# Recognition of the YcgL domain protein VP0875 by an antibody Fv

An aspartate at the entrance to a helix was the most distinctive residue of this site, since it faced a lysine from one antibody chain and a glutamate from the other. It belonged to the target, the YcgL domain-containing protein VP0875 of Vibrio parahaemolyticus serotype O3:K6.

Target sequence: MLCSIYKSSKKEGTYLYIPKKDDFSQVPDTLMQMFGKPIPVMTIKLDGRKLAQVDIEKVKASLQNDGFFLQVPPPPENLLEKYKEQKAQQKNEQ

Starting Fv: VH: QVQLVQSGAEVKKPGASVKVSCKASGYTFEKYYIHWVRQAPGQGLEWMGRILPNFGLTKYAPRLQDRVTMTRDTSTSTVYMELSSLRSEDTAVYYCARELEESLAYWGQGTTVTVSS VL: DVVMTQSPLSLPVTLGQPASISCKSSQSLKVTSGKNILNWFQQRPGQSPRRLIYWASNRASGVPDRFSGSGSGTDFTLKISRVEAEDVGVYYCMQSLTSTFTFGQGTRLEIK

In silico complex, binder last:
């Protein structure tokens, strides 16, 4: 499955995945208004790929069921939890 | 300290609408999905949909898509679920729940909605 | 939609004995990272649901260690090593891999 990835011009750290390049017809208008002008990042093949911040299976399911996938930055509370996990991992590897 | 406090019980007639509120506190309201789940008397849990308050982005269960609307008010940290064209089978306890860890980590106390003629 | 099937639907157990509840999904819930996007909830009589397990095997905060989750792909199990009187209630699995969350039918645990 192919998908095209766009960066938000208005919302830092926010990305939009769609199954067909430049076809935003399945994305709600209110979402596009808040997302702003989509800035092209890349087109990728999802099958067998590992993404740093998202699970491919969730992206694939969202593209199939909704016609898009919205990636938002983690909430501040979750960032603290991730930091604690990173520190614990560094300690164990030393 | 995450709290979800829901509005009180409702009694409605068939064909009416109901709007249930869920007031959130103790976290960054707009950045977490809030889900709605209902439970008819003696029945299991049924997922109704979710909203991401930051974008007002919703997803509804296909069975309810034509009748359910979820909205939010960021200034009061409150989400709303409105169900229209009520039927007797819509009699249920309605829960809001906040997403964490790809799960429903925090639950409201529930709101009983009774639909009777 | 992903269909979640629990068994048994009714589970009478003797106090202090183990209990085991099965949940099967109509499609794999395993993601490339190795996580299984499967959850377990407990609902005691008259109460809101309470999260027990997320990511198939992670106990939620405040959940006693007698509860454990296991399984992968399409087959998952919730185990209670020693059933206590407070464990009476209905247990639900739920998949959260897709944007449309779906629950199992529930398993009613009763003390016989």
């Amino acid at each position: 499955m192919l998908c095209s990835i766009y960066k938000s011009s208005k919302k830092e750290g926010t990305y939009l995945y769609i199954p067909k390049k430049d076809d935003f017809s399945q994305v709600p208008d209110t979402l596009m208004q808040m997302f702003g002008k989509p800035i092209p990042v890349m087109t990728i093949k999802l099958d067998g790929r590992k993404l740093a911040q998202v699970d491919i299976e969730k992206v694939k399911a969202s593209l199939q069921n909704d016609g898009f996938f919205l990636q938002v930055p983690p909430p501040p509370e979750n960032l603290l939890e991730k930091y604690k996990e990173q520190k614990a991992q560094q300690k164990n590897e030393q | 300290q995450v709290q979800l406090v829901q509005s009180g019980a409702e009694v409605k007639k068939p064909g009416a609408s109901v709007k249930v509120s869920c007031k959130a506190s103790g976290y960054t309201f707009e950045k977490y999905y809030i889900h709605w789940v209902r439970q008819a008397p003696g029945q299991g849990l049924e997922w109704m949909g979710r909203i991401l308050p930051n974008f007002g982005l919703t997803k509804y269960a296909p069975r309810l898509q034509d009748r359910v609307t979820m909205t939010r008010d960021t200034s009061t940290s409150t989400v709303y679920m409105e169900l229209s064209s009520l039927r007797s089978e819509d009699t249920a306890v309605y829960y809001c729940a906040r997403e964490l860890e790809e799960s429903l980590a925090y639950w409201g106390q529930g709101t009983t909605v009774t639909v009777s003629s | 939609d992903v269909v979640m099937t629990q068994s048994p639907l009714s589970l009478p157990v003797t106090l202090g004995q183990p209990a085991s509840i099965s949940c099967k999904s109509s499609q794999s819930l395993k993601v490339t990272s190795g996580k299984n996007i499967l959850n377990w909830f407990q609902q005691r009589p008259g109460q809101s649901p309470r999260r027990l397990i997320y990511w198939a095997s992670n106990r939620a905060s405040g959940v006693p260690d007698r509860f454990s989750g296991s399984g992968s792909g399409t087959d998952f199990t919730l185990k209670i090593s020693r059933v206590e009187a407070e464990d009476v209630g209905v247990y639900y699995c739920m998949q959260s891999l897709t944007s449309t969350f779906t629950f199992g039918q529930g398993t009613r645990l009763e003390i016989k």

All structures and binding effects described here were computed, and none was checked by experiment. Binder residues carry H: or L: for the heavy or light chain and are numbered sequentially along each; target residues have no prefix.

In the starting model, CDR-L1 met that aspartate, D55, and its neighbor E57, while CDR-L3 reached K58 and D66. CDR-H1 lay along P75 and E77, and CDR-H2 covered a hydrophobic patch formed by L31, M34, F68 and L70. Each step compared one substitution with the parent sequence, the best design up to that point.

## The CDR3 loops and the hydrophobic patch

Step 1, L:T98H, replaced a CDR-L3 threonine that only grazed A61 and N65. It rendered the binder far less potent in the prediction and was dropped. Histidine merely brushed A61, and the hydrogen bonds from the L:S96 backbone to K58 and from L:S99 to D66 disappeared. The larger ring probably disturbed the loop, at a cost that new heavy-chain contacts did not repay.

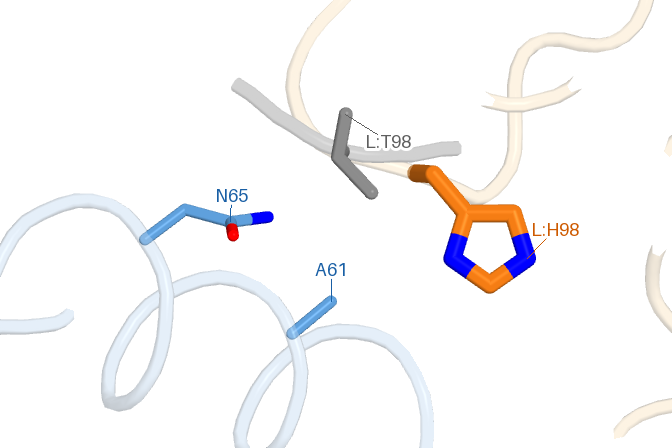
L:T98H is shown near A61 and N65, with the old side chain gray, the new one orange and target residues blue. In every panel, a dashed line is a polar contact in that particular model; some don't hold up in repeat predictions, and the text doesn't count them.

Step 2, H:E101R, reversed the charge of a CDR-H3 glutamate lying near the similarly charged E81. After the substitution, the binder showed a loss in predicted affinity, so the parent sequence stood. Arginine formed salt bridges with E77 and E85, while L:T32 lost its packing against K50. These largely attractive changes did not explain the result.

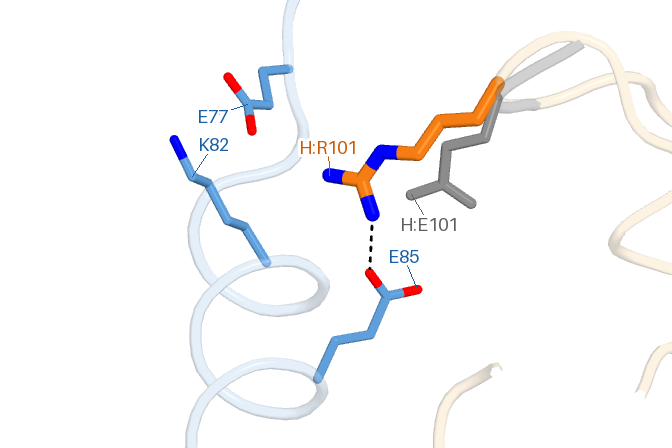
H:E101R is shown with E77, K82 and E85, the old binder laid onto the new pose.

Step 3, H:L57F, enlarged a CDR-H2 leucine resting on F68 and L70. Judged by the model, this was a loss for binding, and leucine stayed. Phenylalanine kept those partners and added L31, but nearby H:F55 lost L31 and L70. The two rings may have competed for the same surface.

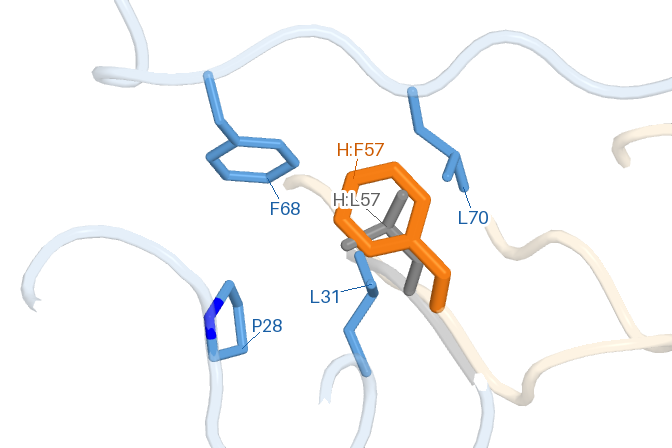
H:L57F is shown among P28, L31, F68 and L70.

## The light-chain edge and the proline stretch

Step 4, L:K30L, changed a CDR-L1 lysine in marginal contact with E57. Swapping in leucine left the Fv a stronger predicted binder, and the variant became the parent sequence. Leucine stayed just as peripheral to E57, so the contacts offered no explanation. An effect on the loop's own conformation was one possibility.

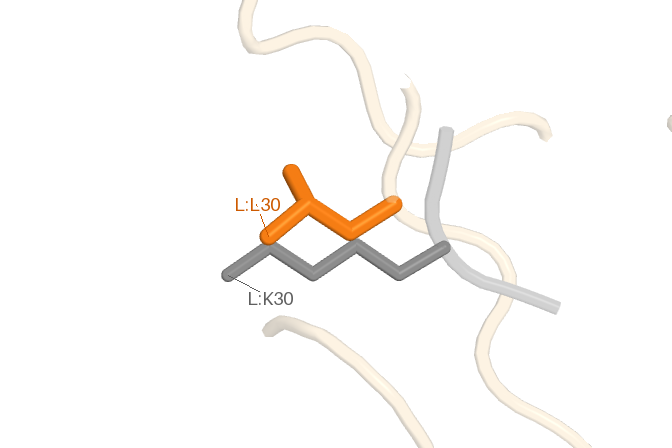
L:K30L is shown with no target residue close enough to be drawn.

Step 5, L:S99T, added a methyl group to the CDR-L3 serine that hydrogen-bonded to D66. It rendered the binder neither more nor less potent in the model and was not kept. Threonine gave up that bond and packed against S62, apparently an even trade.

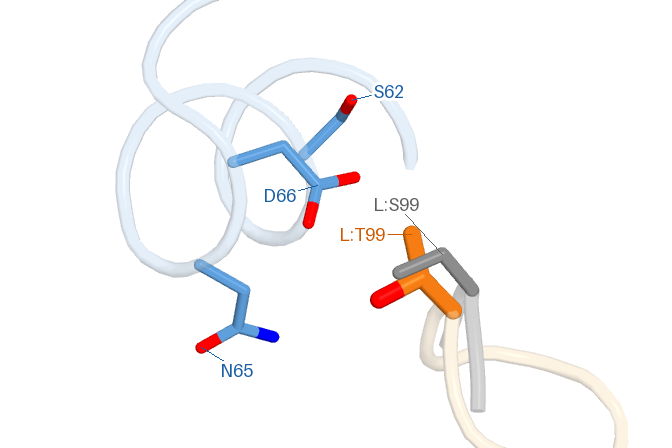
L:S99T is shown beside S62, N65 and D66.

Step 6, H:K31Y, replaced a CDR-H1 lysine lying against P75. Afterward, computed affinity fell below that of the parent sequence, which was retained. Tyrosine contacted both P75 and P76, and H:T28 also reached P76. Aromatic rings often pair well with proline, and the added packing left the decline unexplained.

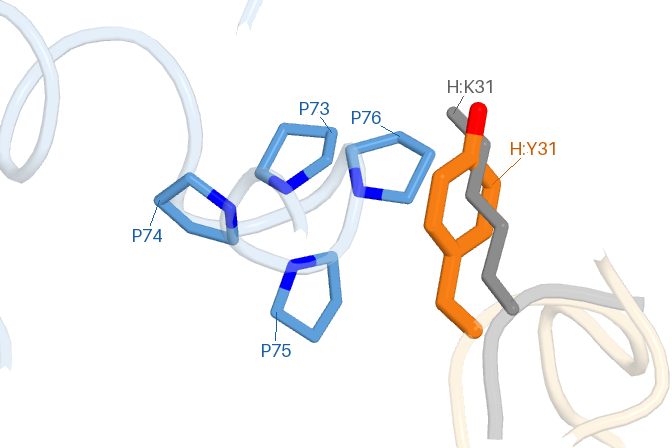
H:K31Y is shown along P73, P74, P75 and P76.

Step 7, L:S33R, put arginine in place of a CDR-L1 serine hydrogen-bonded to D55. By the model's account, it made no real difference to binding, and serine remained. Arginine formed a salt bridge with D55, packed against it and Q53, and hydrogen-bonded to the backbone of L51, A52 and V54. The cost of ordering and desolvating a long, charged side chain may have canceled these gains.

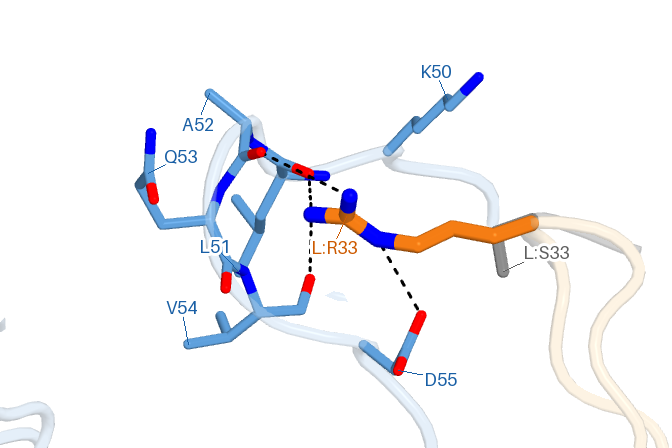
L:S33R is shown with the target segment from K50 to D55.

## CDR-H2 around K11 and M34

Step 8, H:F55M, exchanged the aromatic ring that sat against K11, L31, M34 and L70 for a flexible chain. Methionine left the Fv a weaker binder in the prediction and was set aside. It touched all the same residues, and F35 as well. A flat, rigid ring probably filled the patch better and lost less freedom on binding.

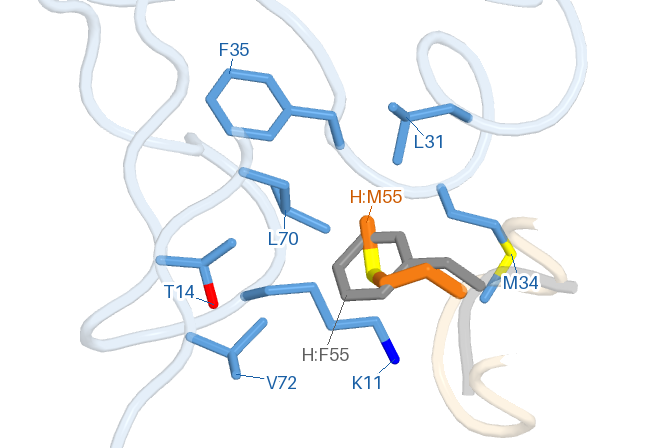
H:F55M is shown among K11, T14, L31, M34, F35, L70 and V72.

Step 9, H:N54E, altered the adjacent asparagine, which only skimmed M34. It rendered the binder more potent in the model and joined L:K30L in the parent sequence. Glutamate packed against K11 and formed a salt bridge with it. Its extra reach and negative charge likely suited this lysine at the border of the hydrophobic patch.

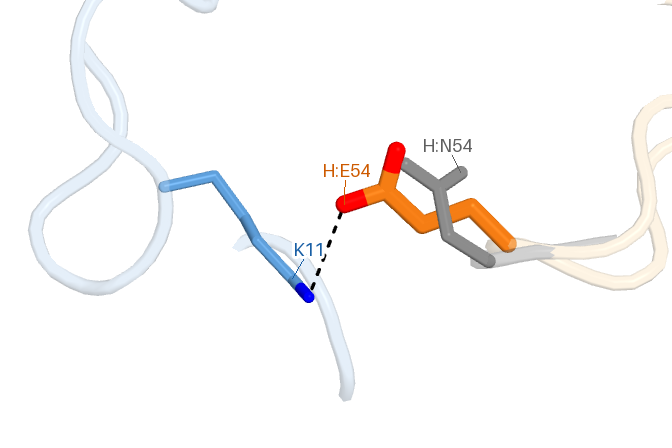
H:N54E is shown next to K11.

## The polar rim at D66, E77 and N78

Step 10, H:L100G, removed a CDR-H3 side chain that hardly reached N78. The binder then showed parity in predicted affinity with the parent sequence, which stayed in place. Glycine had no persistent target contact, suggesting that leucine had contributed little. Elsewhere, H:L57 lost a contact with L31 that it had in the parent model.

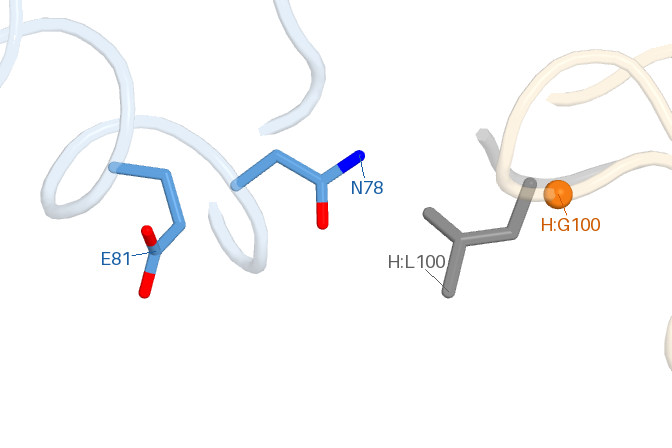
H:L100G is shown near N78 and E81.

Step 11 applied L:S99T to the parent sequence now carrying H:E54, in which the serine still bonded to D66. As modeled, it was neutral for binding and was not adopted. Threonine again traded D66 for S62, which suggested that this hydrogen bond was replaceable and was unlikely by itself to explain the large loss in step 1.

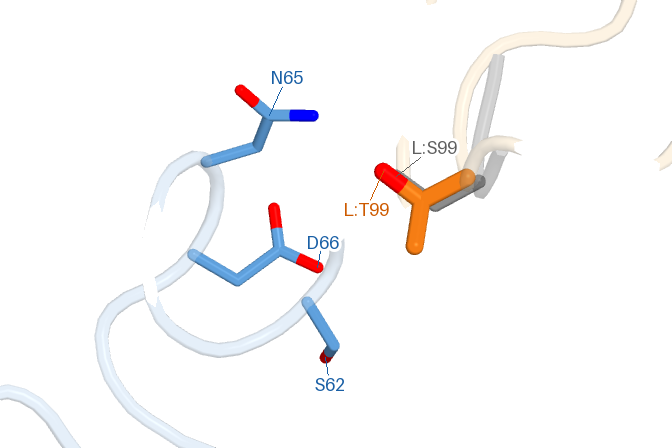
L:S99T is shown with S62, N65 and D66.

Step 12, H:T28S, trimmed a CDR-H1 threonine that hydrogen-bonded to E77 through both backbone and side chain. Swapping in serine left an equally good predicted binder, and the parent sequence kept threonine. Serine preserved the bonding to E77, so the methyl group appeared dispensable.

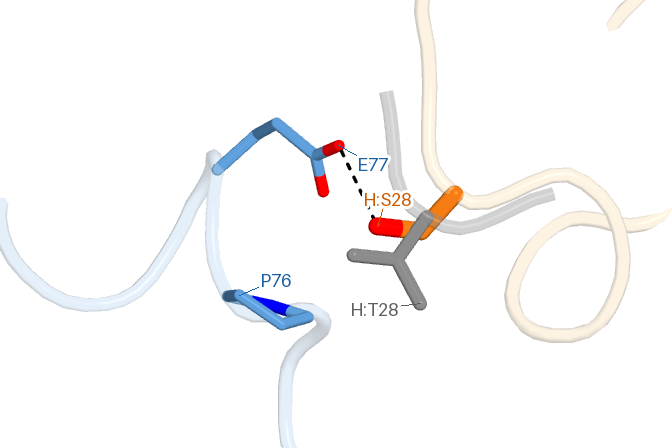
H:T28S is shown beside P76 and E77.

## CDR-L1 and the neighboring CDR-H3

Step 13, L:T32Y, replaced a CDR-L1 threonine whose backbone and hydroxyl both bonded to E57. It rendered the binder slightly less potent in the model and was not retained. Tyrosine kept the backbone bond and lay against R49 and K50, but the side-chain bond was gone. The short threonine probably placed its hydroxyl better for E57.

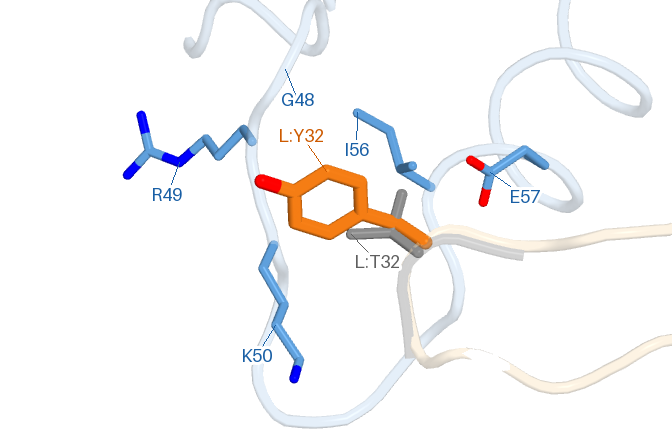
L:T32Y is shown with G48, R49, K50, I56 and E57.

Step 14, H:L100S, put a small polar residue in place of the CDR-H3 leucine at the fringe of N78. Computed affinity afterward was about level with the parent sequence, which went forward unchanged. Serine, like glycine, found no lasting partner, as might be expected at a tolerant position. Packing of H:F55 on L31 and of H:L57 on L70 also lapsed without an evident penalty.

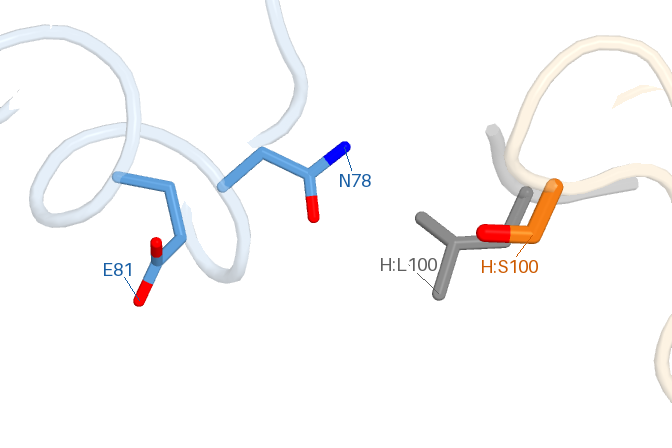
H:L100S is shown near N78 and E81.

Step 15, L:K35N, shortened and neutralized the CDR-L1 lysine that formed a salt bridge with D55. On the model's evidence, this was a large loss for binding, and lysine was kept. Asparagine made no stable target contact. Although H:E102 no longer sat close to the like charge of D55, that relief apparently fell well short of replacing the ion pair.

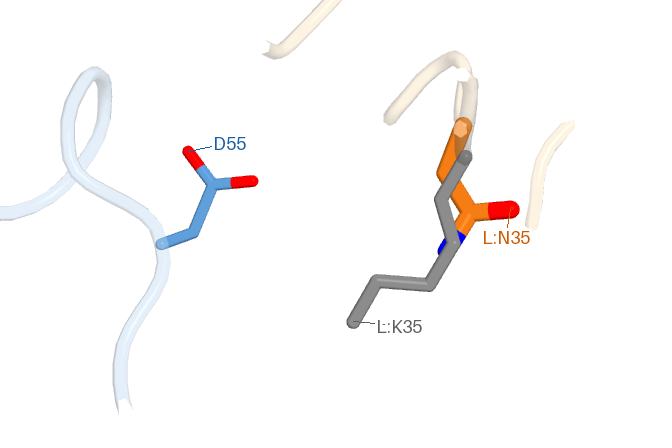
L:K35N is shown opposite D55.

Step 16, L:V31Y, enlarged the CDR-L1 valine nestled against D55 and E57. Introducing tyrosine left the Fv a far weaker predicted binder, so valine remained. The ring contacted those residues and K58, L:T32 gained contacts with D55 and I56, and H:K59 lost its packing against D66. The added bulk may have shifted how the Fv sat on the helix.

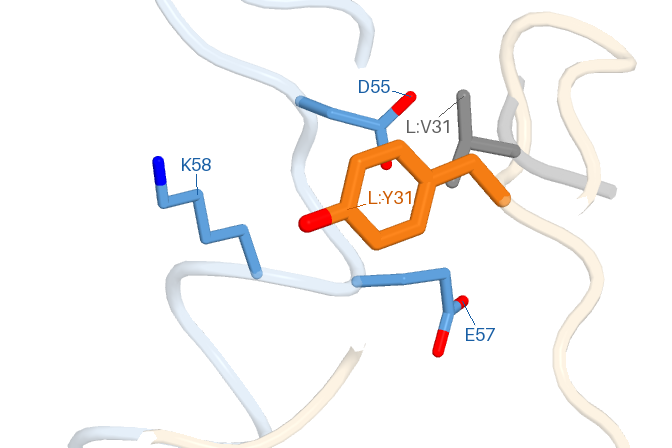
L:V31Y is shown against D55, E57 and K58.

## The flanks of H:F55

Step 17, H:E54Q, turned the CDR-H2 glutamate paired with K11 into its neutral amide. This rendered the binder less potent in the prediction, and glutamate stayed. Glutamine lost the salt bridge and only brushed K11 and M34. Since it is about as long as glutamate, the comparison pointed to charge as the main source of the gain in step 9.

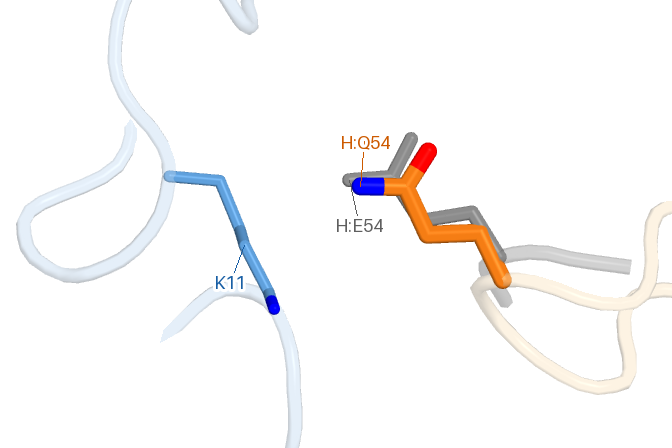
H:E54Q is shown next to K11.

Step 18, H:L57D, introduced a charge where leucine touched L31, F68 and L70. After the substitution, the binder showed lower predicted affinity than the parent sequence, which was kept. Aspartate retained only L31, and its carboxylate was probably costly to desolvate against a nonpolar surface. Together with step 3, this suggested a preference for a medium-sized aliphatic side chain.

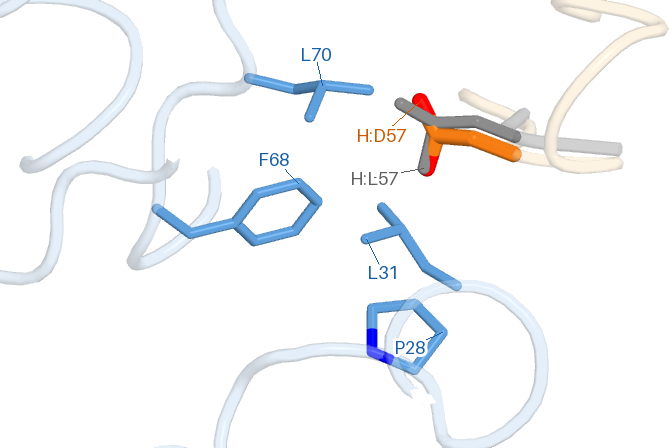
H:L57D is shown among P28, L31, F68 and L70.

Step 19, H:G56D, gave a side chain to a CDR-H2 glycine with no consistent target contact. In the model's estimate, it was a slight gain for binding, and it entered the parent sequence. Aspartate only grazed T30, too little contact to account for the difference.

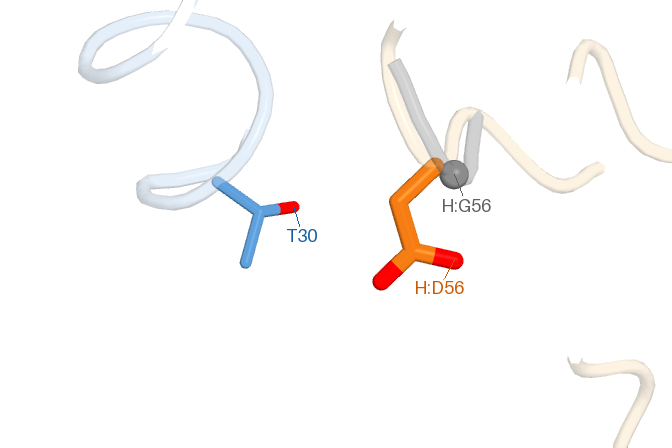
H:G56D is shown near T30.

## The interface as a whole

The best design of the series combined H:N54E/H:G56D with L:K30L. Its predicted binding was far better than that of the starting Fv, and its interface was modeled with confidence.

Final Fv: VH: QVQLVQSGAEVKKPGASVKVSCKASGYTFEKYYIHWVRQAPGQGLEWMGRILPEFDLTKYAPRLQDRVTMTRDTSTSTVYMELSSLRSEDTAVYYCARELEESLAYWGQGTTVTVSS VL: DVVMTQSPLSLPVTLGQPASISCKSSQSLLVTSGKNILNWFQQRPGQSPRRLIYWASNRASGVPDRFSGSGSGTDFTLKISRVEAEDVGVYYCMQSLTSTFTFGQGTRLEIK

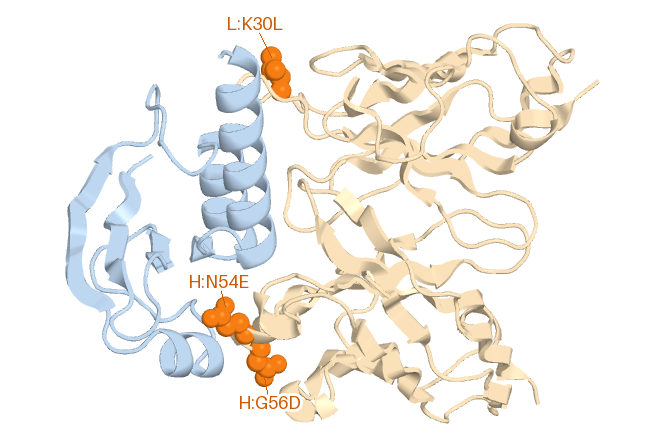
The whole final complex is shown with the target pale blue, the binder pale orange and side chains that differ from the start as orange spheres.

The predictions favored a binder that held both the acidic surface around D55 and the hydrophobic patch. At the first, they preferred a positive L:K35, a compact L:V31 and, more mildly, a short hydroxyl side chain at L:T32 for E57. At the second, they preferred an aromatic H:F55, an aliphatic H:L57 and a negative H:E54 facing K11. Leucine at L:30 and, slightly, aspartate at H:56 were also favored, for reasons the contacts did not reveal. Salt bridges from H:K59 to D66 and from H:E102 to K58, along with the contacts of H:Y32 with P75 and E77, supported the modeled interface, but those residues were never varied.

The substitutions to avoid, by these predictions, were bulky rings at L:V31 and L:T98, removal of the charges facing D55 and K11, methionine at H:F55, and an aromatic or acidic residue at H:L57. Tyrosine at H:K31 and arginine at H:E101 were disfavored despite their added contacts. H:T28, H:L100, L:S33 and L:S99 tolerated the alternatives tried without benefiting from them. Overall, the models favored side chains of fitting size and well-placed charge over those that simply touched more of the target.